Engineer: The target is the formaldehyde-responsive transcriptional repressor FrmR from Pseudomonadota, with this sequence: MPYNDREKKQALTRVRRIKGQVAALEQALDEGTECGVILHQLAAVRGAVNGLMAVVLESYLREEFPDNETRTNSQRKSIDETISIVRSYLR

The starting design is a 64-residue minibinder: SPDDSPEEKERKYQIKFLNSRLLVYKVLLAVFQAQGDPANAQNIRDMKEGIAKTKARIAALRAM

The two are predicted to dock like this:
Amino acid sequence: MPYNDREKKQALTRVRRIKGQVAALEQALDEGTECGVILHQLAAVRGAVNGLMAVVLESYLREEFPDNETRTNSQRKSIDETISIVRSYLR
Amino acid sequence: SPDDSPEEKERKYQIKFLNSRLLVYKVLLAVFQAQGDPANAQNIRDMKEGIAKTKARIAALRAM
């Protein structure tokens, strides 16, 4: 992982956004920003990390079971169920 | 191997798939445990159950 140049760029873009959010959080803490604002920023960072994790797990599954391979309906359903687990529990 | 029967190839495919599903469950379990949120208790139970069931299926396929 990443499994192709497009997914690598997409993942790095998400990582860079998280990096910026954490830098803003650090600055807010240094400036003595009130806790309500800090908690809102923490919630946003947590959500962004969960979103990135879902993307990475789905990319892992696409690499292991590429869409261009012939599959039975049962095999395809099983892969789709696993992706659904990722989406259900991370978002 | 290229010499595997169709049944052996399918069994090996299923084991590969189940190992991937097992990884997904283990990653999600680690996420929920690291969060330390009591609201995740059911999610933790769900992941532990998924791990146990998936391991049992792998063992059954290996034993045939």
């Amino acid at each position: 992982m990443p499994y192709n140049d497009r997914e690598k760029k997409q993942a790095l873009t998400r990582v860079r956004r998280i990096k910026g959010q954490v830098a803003a959080l650090e600055q807010a803490l240094d400036e003595g920003t009130e806790c309500g604002v800090i908690l809102h920023q923490l919630a946003a960072v947590r959500g962004a990390v969960n979103g990135l994790m879902a993307v990475v797990l789905e990319s892992y599954l696409r690499e292991e079971f590429p869409d261009n391979e012939t599959r039975t309906n049962s095999q395809r359903k099983s892969i789709d169920e696993t992706i659904s687990i990722v989406r259900s529990y991370l978002r | 191997s290229p010499d595997d029967s169709p049944e052996e190839k399918e069994r090996k495919y299923q084991i590969k798939f189940l190992n991937s599903r097992l990884l997904v469950y283990k990653v999600l379990l680690a996420v929920f445990q690291a969060q330390g949120d009591p609201a995740n208790a059911q999610n933790i139970r769900d992941m532990k159950e998924g791990i146990a069931k998936t391991k049992a299926r792998i063992a059954a396929l290996r034993a045939m």

Analyst: All structures and binding effects here are computational predictions, not experimental measurements.

Engineer: The first candidate changes K to R at position 16, in the binder's first helix. K16 rests against the target's F65 and hydrogen-bonds to the backbone of its E64. What happens?

Analyst: The mutation is predicted to be tolerated, with no clear gain, so the starting design remains the running best. R16 keeps the F65 contact and forms a salt bridge with target E69, but gives up the backbone hydrogen bond. The gain and loss may roughly cancel.

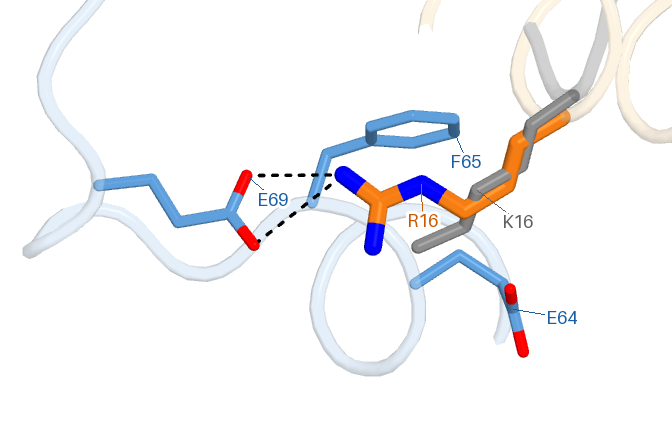
K to R at binder position 16, with the old side chain in gray, the new one in orange, and target E64, F65 and E69 in blue. Each close-up shows one of several predicted models, with close polar atoms joined by dashes; the text follows the consensus of the predictions, so the two can differ.

Engineer: In the binder's second helix, D46 hydrogen-bonds to target Y89. What about D to E at position 46?

Analyst: The predicted effect is neutral, and D46 stays. Glutamate makes the same hydrogen bond, so the longer side chain probably just offers the tyrosine an equivalent carboxylate.

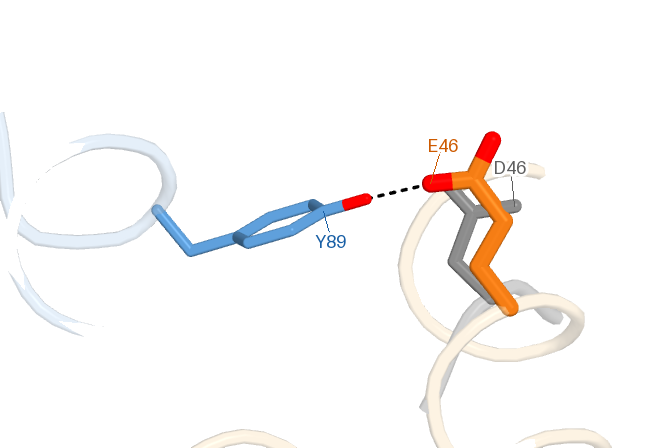
D to E at binder position 46, beside target Y89.

Engineer: R21, in the binder's first helix, forms a salt bridge with target E81 and hydrogen-bonds to T82 and the backbone of S78. How does R to N at position 21 fare?

Analyst: That candidate is predicted to bind worse, so R21 is kept. Its placement on the target is too uncertain to describe new contacts. Asparagine is short and uncharged, so it cannot form the salt bridge and probably cannot span arginine's other partners.

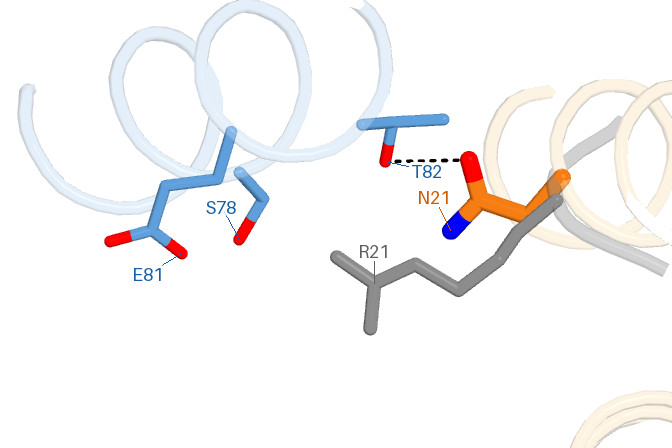
R to N at binder position 21, with target S78, E81 and T82.

Engineer: Farther along that helix, V31 sits against target M53. What does V to N at position 31 do?

Analyst: It is predicted to strengthen binding, and N31 enters the running best. The asparagine only grazes target N50, M53 and L90. A polar side chain may suit a partly exposed spot, but these faint contacts do not explain the gain.

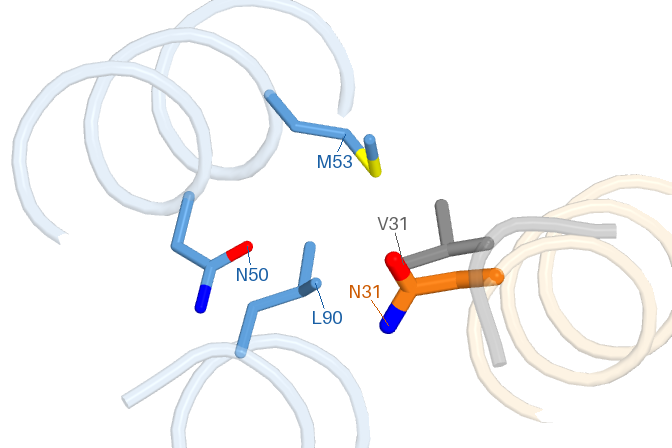
V to N at binder position 31, near target N50, M53 and L90.

Engineer: With N31 in place, binder K16 still meets target F65 and the E64 backbone. How does K to R at position 16 compare here?

Analyst: Predicted binding is essentially unchanged, and lysine stays. Arginine again holds on to F65 while exchanging the backbone hydrogen bond for a salt bridge to target E69, apparently an even trade.

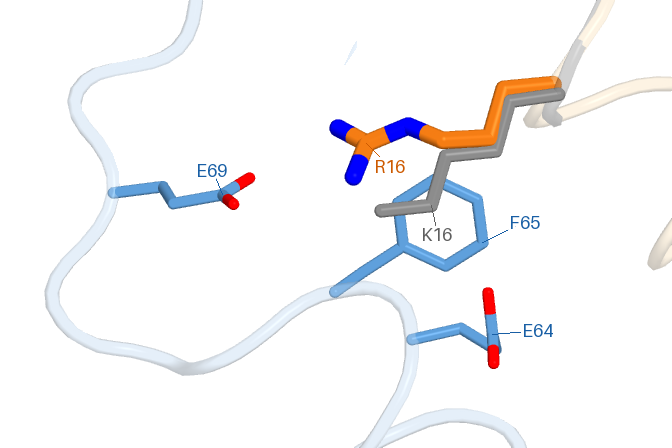
K to R at binder position 16, with target E64, F65 and E69.

Engineer: Y25, in the binder's first helix, lies against target I85. What follows from Y to L at position 25?

Analyst: Leucine is predicted to be tolerated, though it is not carried forward. It makes no consistent target contact. Binder V24 also loses touch with target V86, and the hydrogen bonds from binder R21 to the target's S78 backbone and from binder D46 to target Y89 disappear. The contacts do not explain why this costs so little.

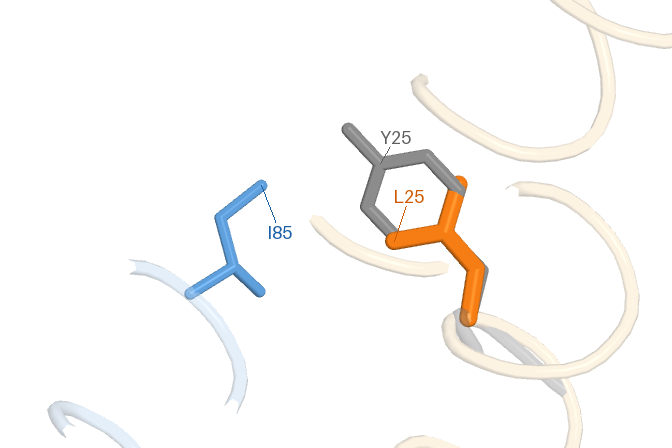
Y to L at binder position 25, beside target I85.

Engineer: On the same helix, L23 leans on target Y60. What about L to F at position 23?

Analyst: The predicted effect is positive, so the running best now carries F23 along with N31. Phenylalanine still contacts Y60, while binder V24 and V27 lose contact with target V86 and M53, respectively. An aromatic ring may fit against the tyrosine better than a branched side chain does, although no new partner appears.

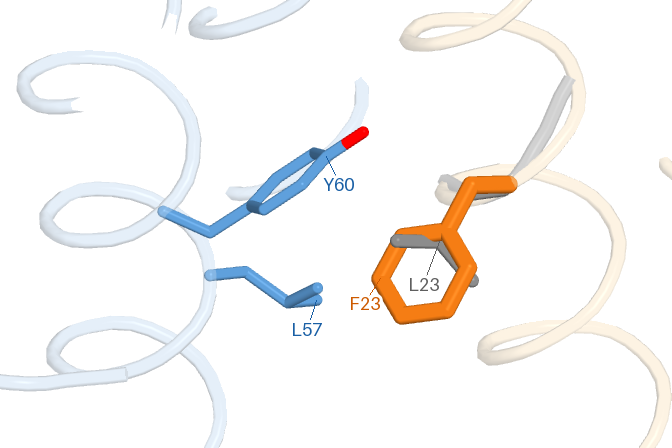
L to F at binder position 23, with target L57 and Y60.

Engineer: In this background, binder K16 retains its contacts with target F65 and the E64 backbone. What does K to R at position 16 give now?

Analyst: The candidate is predicted to bind about as well as the running best, which keeps K16. This time arginine preserves both contacts and adds the salt bridge to target E69. A simple trade therefore cannot be the whole explanation. The bridge may be worth little, as is common for charge pairs exposed to water.

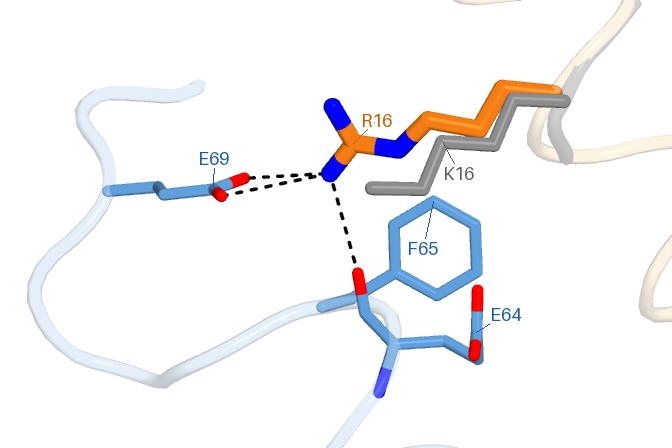
K to R at binder position 16, alongside target E64, F65 and E69.

Engineer: Binder D46 now rests against target Y89 as well as hydrogen-bonding to it. How about D to I at position 46?

Analyst: The predicted effect is neutral, leaving D46 in place. Isoleucine cannot make that hydrogen bond and only brushes Y89, while binder V24 regains contact with target V86. Either the bond contributes little or the recovered packing offsets it.

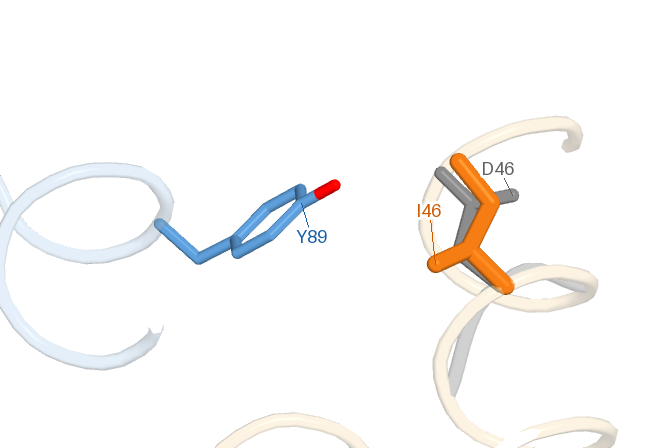
D to I at binder position 46, next to target Y89.

Engineer: Y13, in the binder's first helix, contacts target F65 and Q75. What is the effect of Y to R at position 13?

Analyst: It is predicted to weaken binding, and the running best keeps tyrosine. R13 loses F65 and scarcely reaches Q75, and binder E10 loses its hydrogen bond to Q75. A flexible, charged side chain may sit poorly beside the nonpolar F65 and disturb the neighboring polar contact.

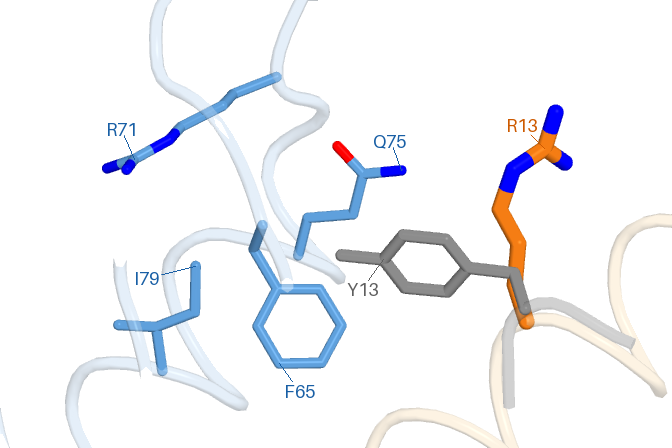
Y to R at binder position 13, with target F65, R71, Q75 and I79.

Engineer: In the binder's second helix, N43 lies against target Y89. What happens with N to M at position 43?

Analyst: This mutation is predicted to be damaging and is not kept. Methionine still touches Y89, but binder D46 loses both its packing and its hydrogen bond there, and binder R21 loses its bond to the target's S78 backbone. The longer side chain may unsettle the fit around Y89.

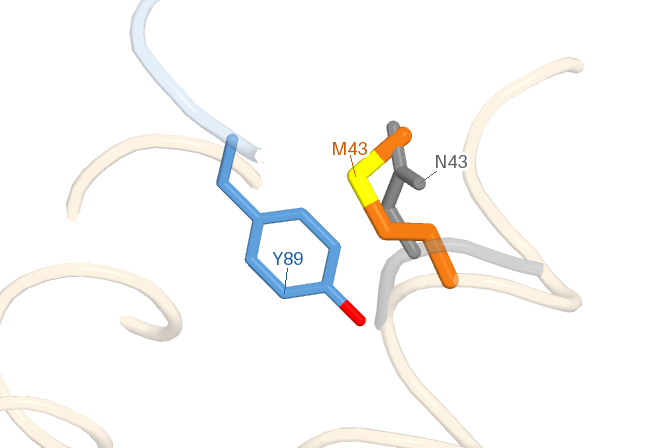
N to M at binder position 43, beside target Y89.

Engineer: And N to L at position 43, replacing the same asparagine against target Y89?

Analyst: The predicted effect is negative, so N43 stays. Leucine also contacts Y89 while binder D46 loses its hold on it. Since replacing D46 is tolerated, that loss is unlikely to be the whole cause. Both nonpolar replacements suggest that asparagine's small, polar amide suits this position.

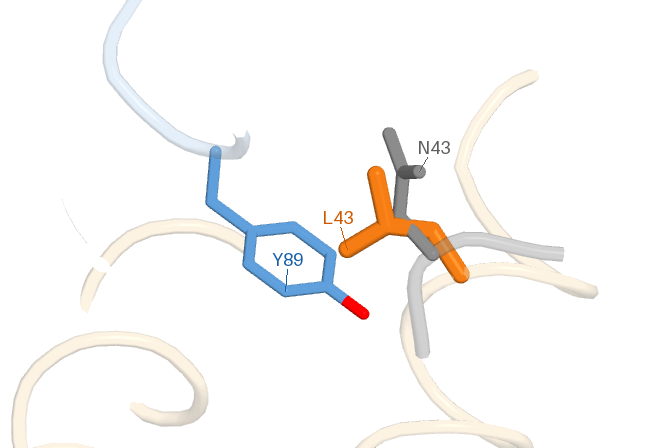
N to L at binder position 43, with target Y89.

Engineer: Back at binder Y13, which rests on target F65 and Q75, what does Y to T at position 13 do?

Analyst: Threonine is predicted to be tolerated, and the running best is unchanged. T13 makes only a glancing contact with Q75. Binder F17 trades target S78 for Q75, while binder R21 and V24 pick up target I85 and V86, respectively. These adjustments may compensate for the missing ring.

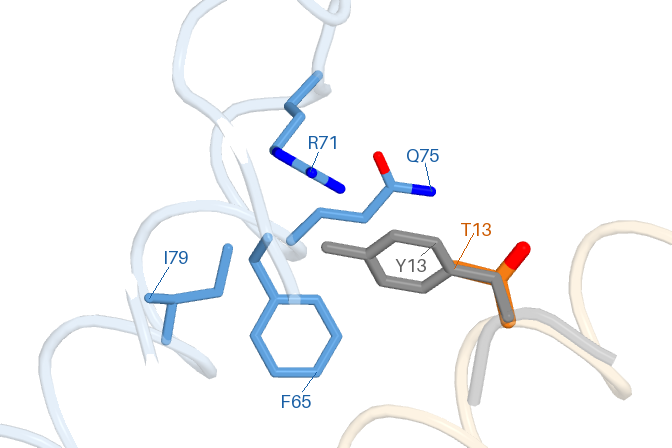
Y to T at binder position 13, near target F65, R71, Q75 and I79.

Engineer: One helical turn along, binder F17 sits among target F65, S78 and I79. How does F to R at position 17 compare?

Analyst: The candidate is predicted to bind worse, and F17 is retained. Arginine still meets F65 and S78 and adds a hydrogen bond to S78, while binder V24 regains target V86. However, the I79 contact is gone. A polar bond probably cannot repay the cost of replacing a ring with a charge in this largely hydrophobic patch.

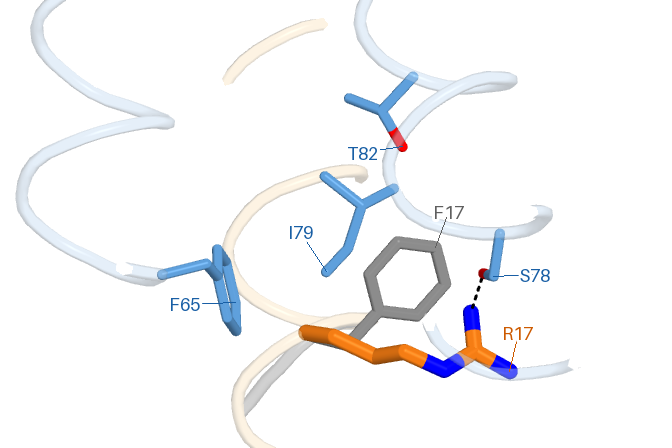
F to R at binder position 17, with target F65, S78, I79 and T82.

Engineer: What about Y to W at position 13, where the binder's tyrosine touches target F65 and Q75?

Analyst: It is predicted to strengthen binding greatly, and W13 joins F23 and N31 in the running best. Tryptophan keeps both contacts and also reaches target I79. Binder E10 gains a hydrogen bond to target S74, and binder Q14 bonds to S74 and S78, although binder K16 loses its bond to the target's E64 backbone. The larger ring system likely fills the space better and may position its neighbors for hydrogen bonding.

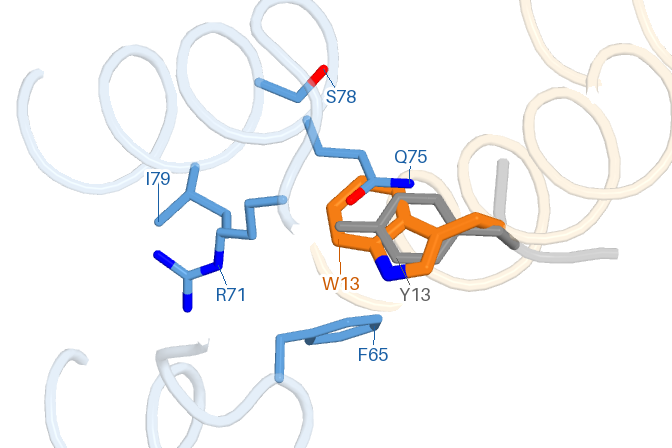
Y to W at binder position 13, with target F65, R71, Q75, S78 and I79.

Engineer: With binder W13 spanning target F65, Q75 and I79, what comes of W to F at position 13?

Analyst: The predicted effect is strongly negative, so tryptophan stays. Phenylalanine retains F65 and Q75 but misses I79, and the new hydrogen bonds from binder E10 and Q14 vanish. Aromatic character alone seems insufficient to match tryptophan, whose size and shape probably matter.

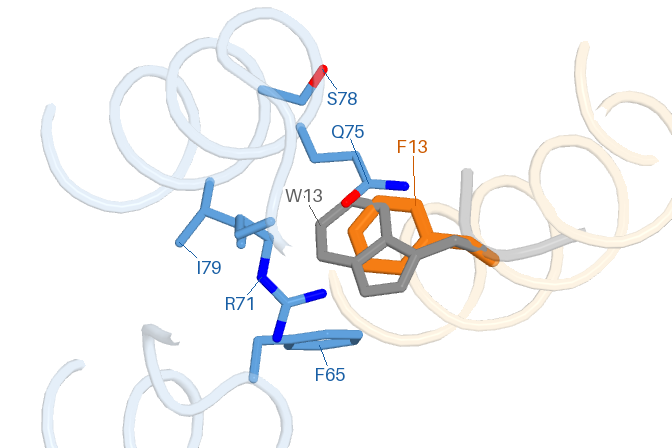
W to F at binder position 13, among target F65, R71, Q75, S78 and I79.

Engineer: Starting from those same tryptophan contacts, how does W to S at position 13 fare?

Analyst: This candidate is predicted to bind far worse, and W13 is kept. Serine hydrogen-bonds to target Q75 but loses the ring's packing. Binder E10 and Q14 lose their bonds to target Q75 and S78, respectively. Binder F17 exchanges target T82 for Q75, and binder R21 gains target I85. Those adjustments probably cannot replace tryptophan's broad nonpolar surface.

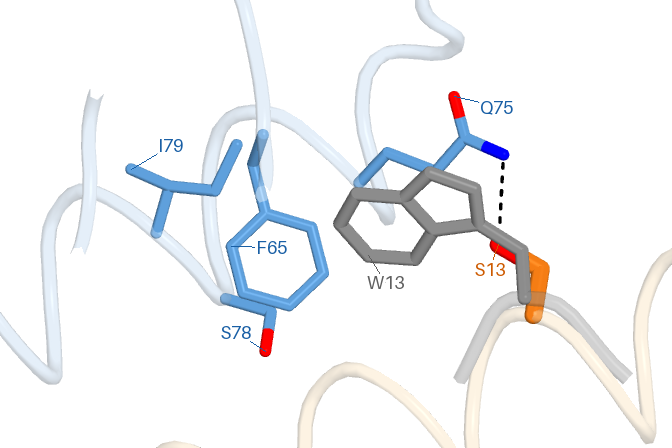
W to S at binder position 13, with target F65, Q75, S78 and I79.

Engineer: Which design is best overall?

Analyst: The one combining Y to W at position 13, L to F at position 23 and V to N at position 31. It is predicted to bind far better than the start, and its interface is modelled with confidence. Its sequence is: SPDDSPEEKERKWQIKFLNSRLFVYKVLLANFQAQGDPANAQNIRDMKEGIAKTKARIAALRAM

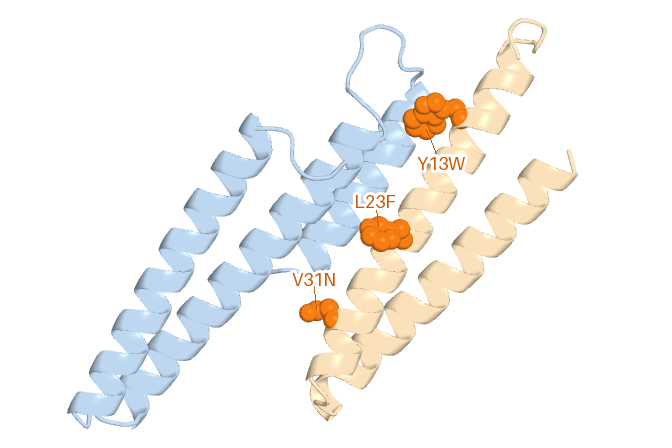
The whole final complex, with the target in pale blue, the binder in pale orange and the side chains that differ from the start as orange spheres.

Engineer: So what does this target want from a binder?

Analyst: The predictions favor a first helix that presents aromatic side chains: W13 and F17 against the target's F65 and I79, and F23 against its Y60. Tryptophan at position 13 gives the largest predicted gain. Polar contacts flank those rings, with binder E10 and Q14 bonding around target S74, and the long, positive R21 reaching target S78, E81 and T82. Elsewhere, the predictions favor asparagine over the nonpolar alternatives tried, both at position 31 near target M53 and at position 43 against target Y89.

Binder positions 16, 25 and 46 accept the replacements tried without predicted benefit, so an extra salt bridge need not mean a better design. The predictions argue against shrinking W13, putting arginine at position 13 or 17, replacing R21 with a short neutral residue, or placing methionine or leucine at position 43.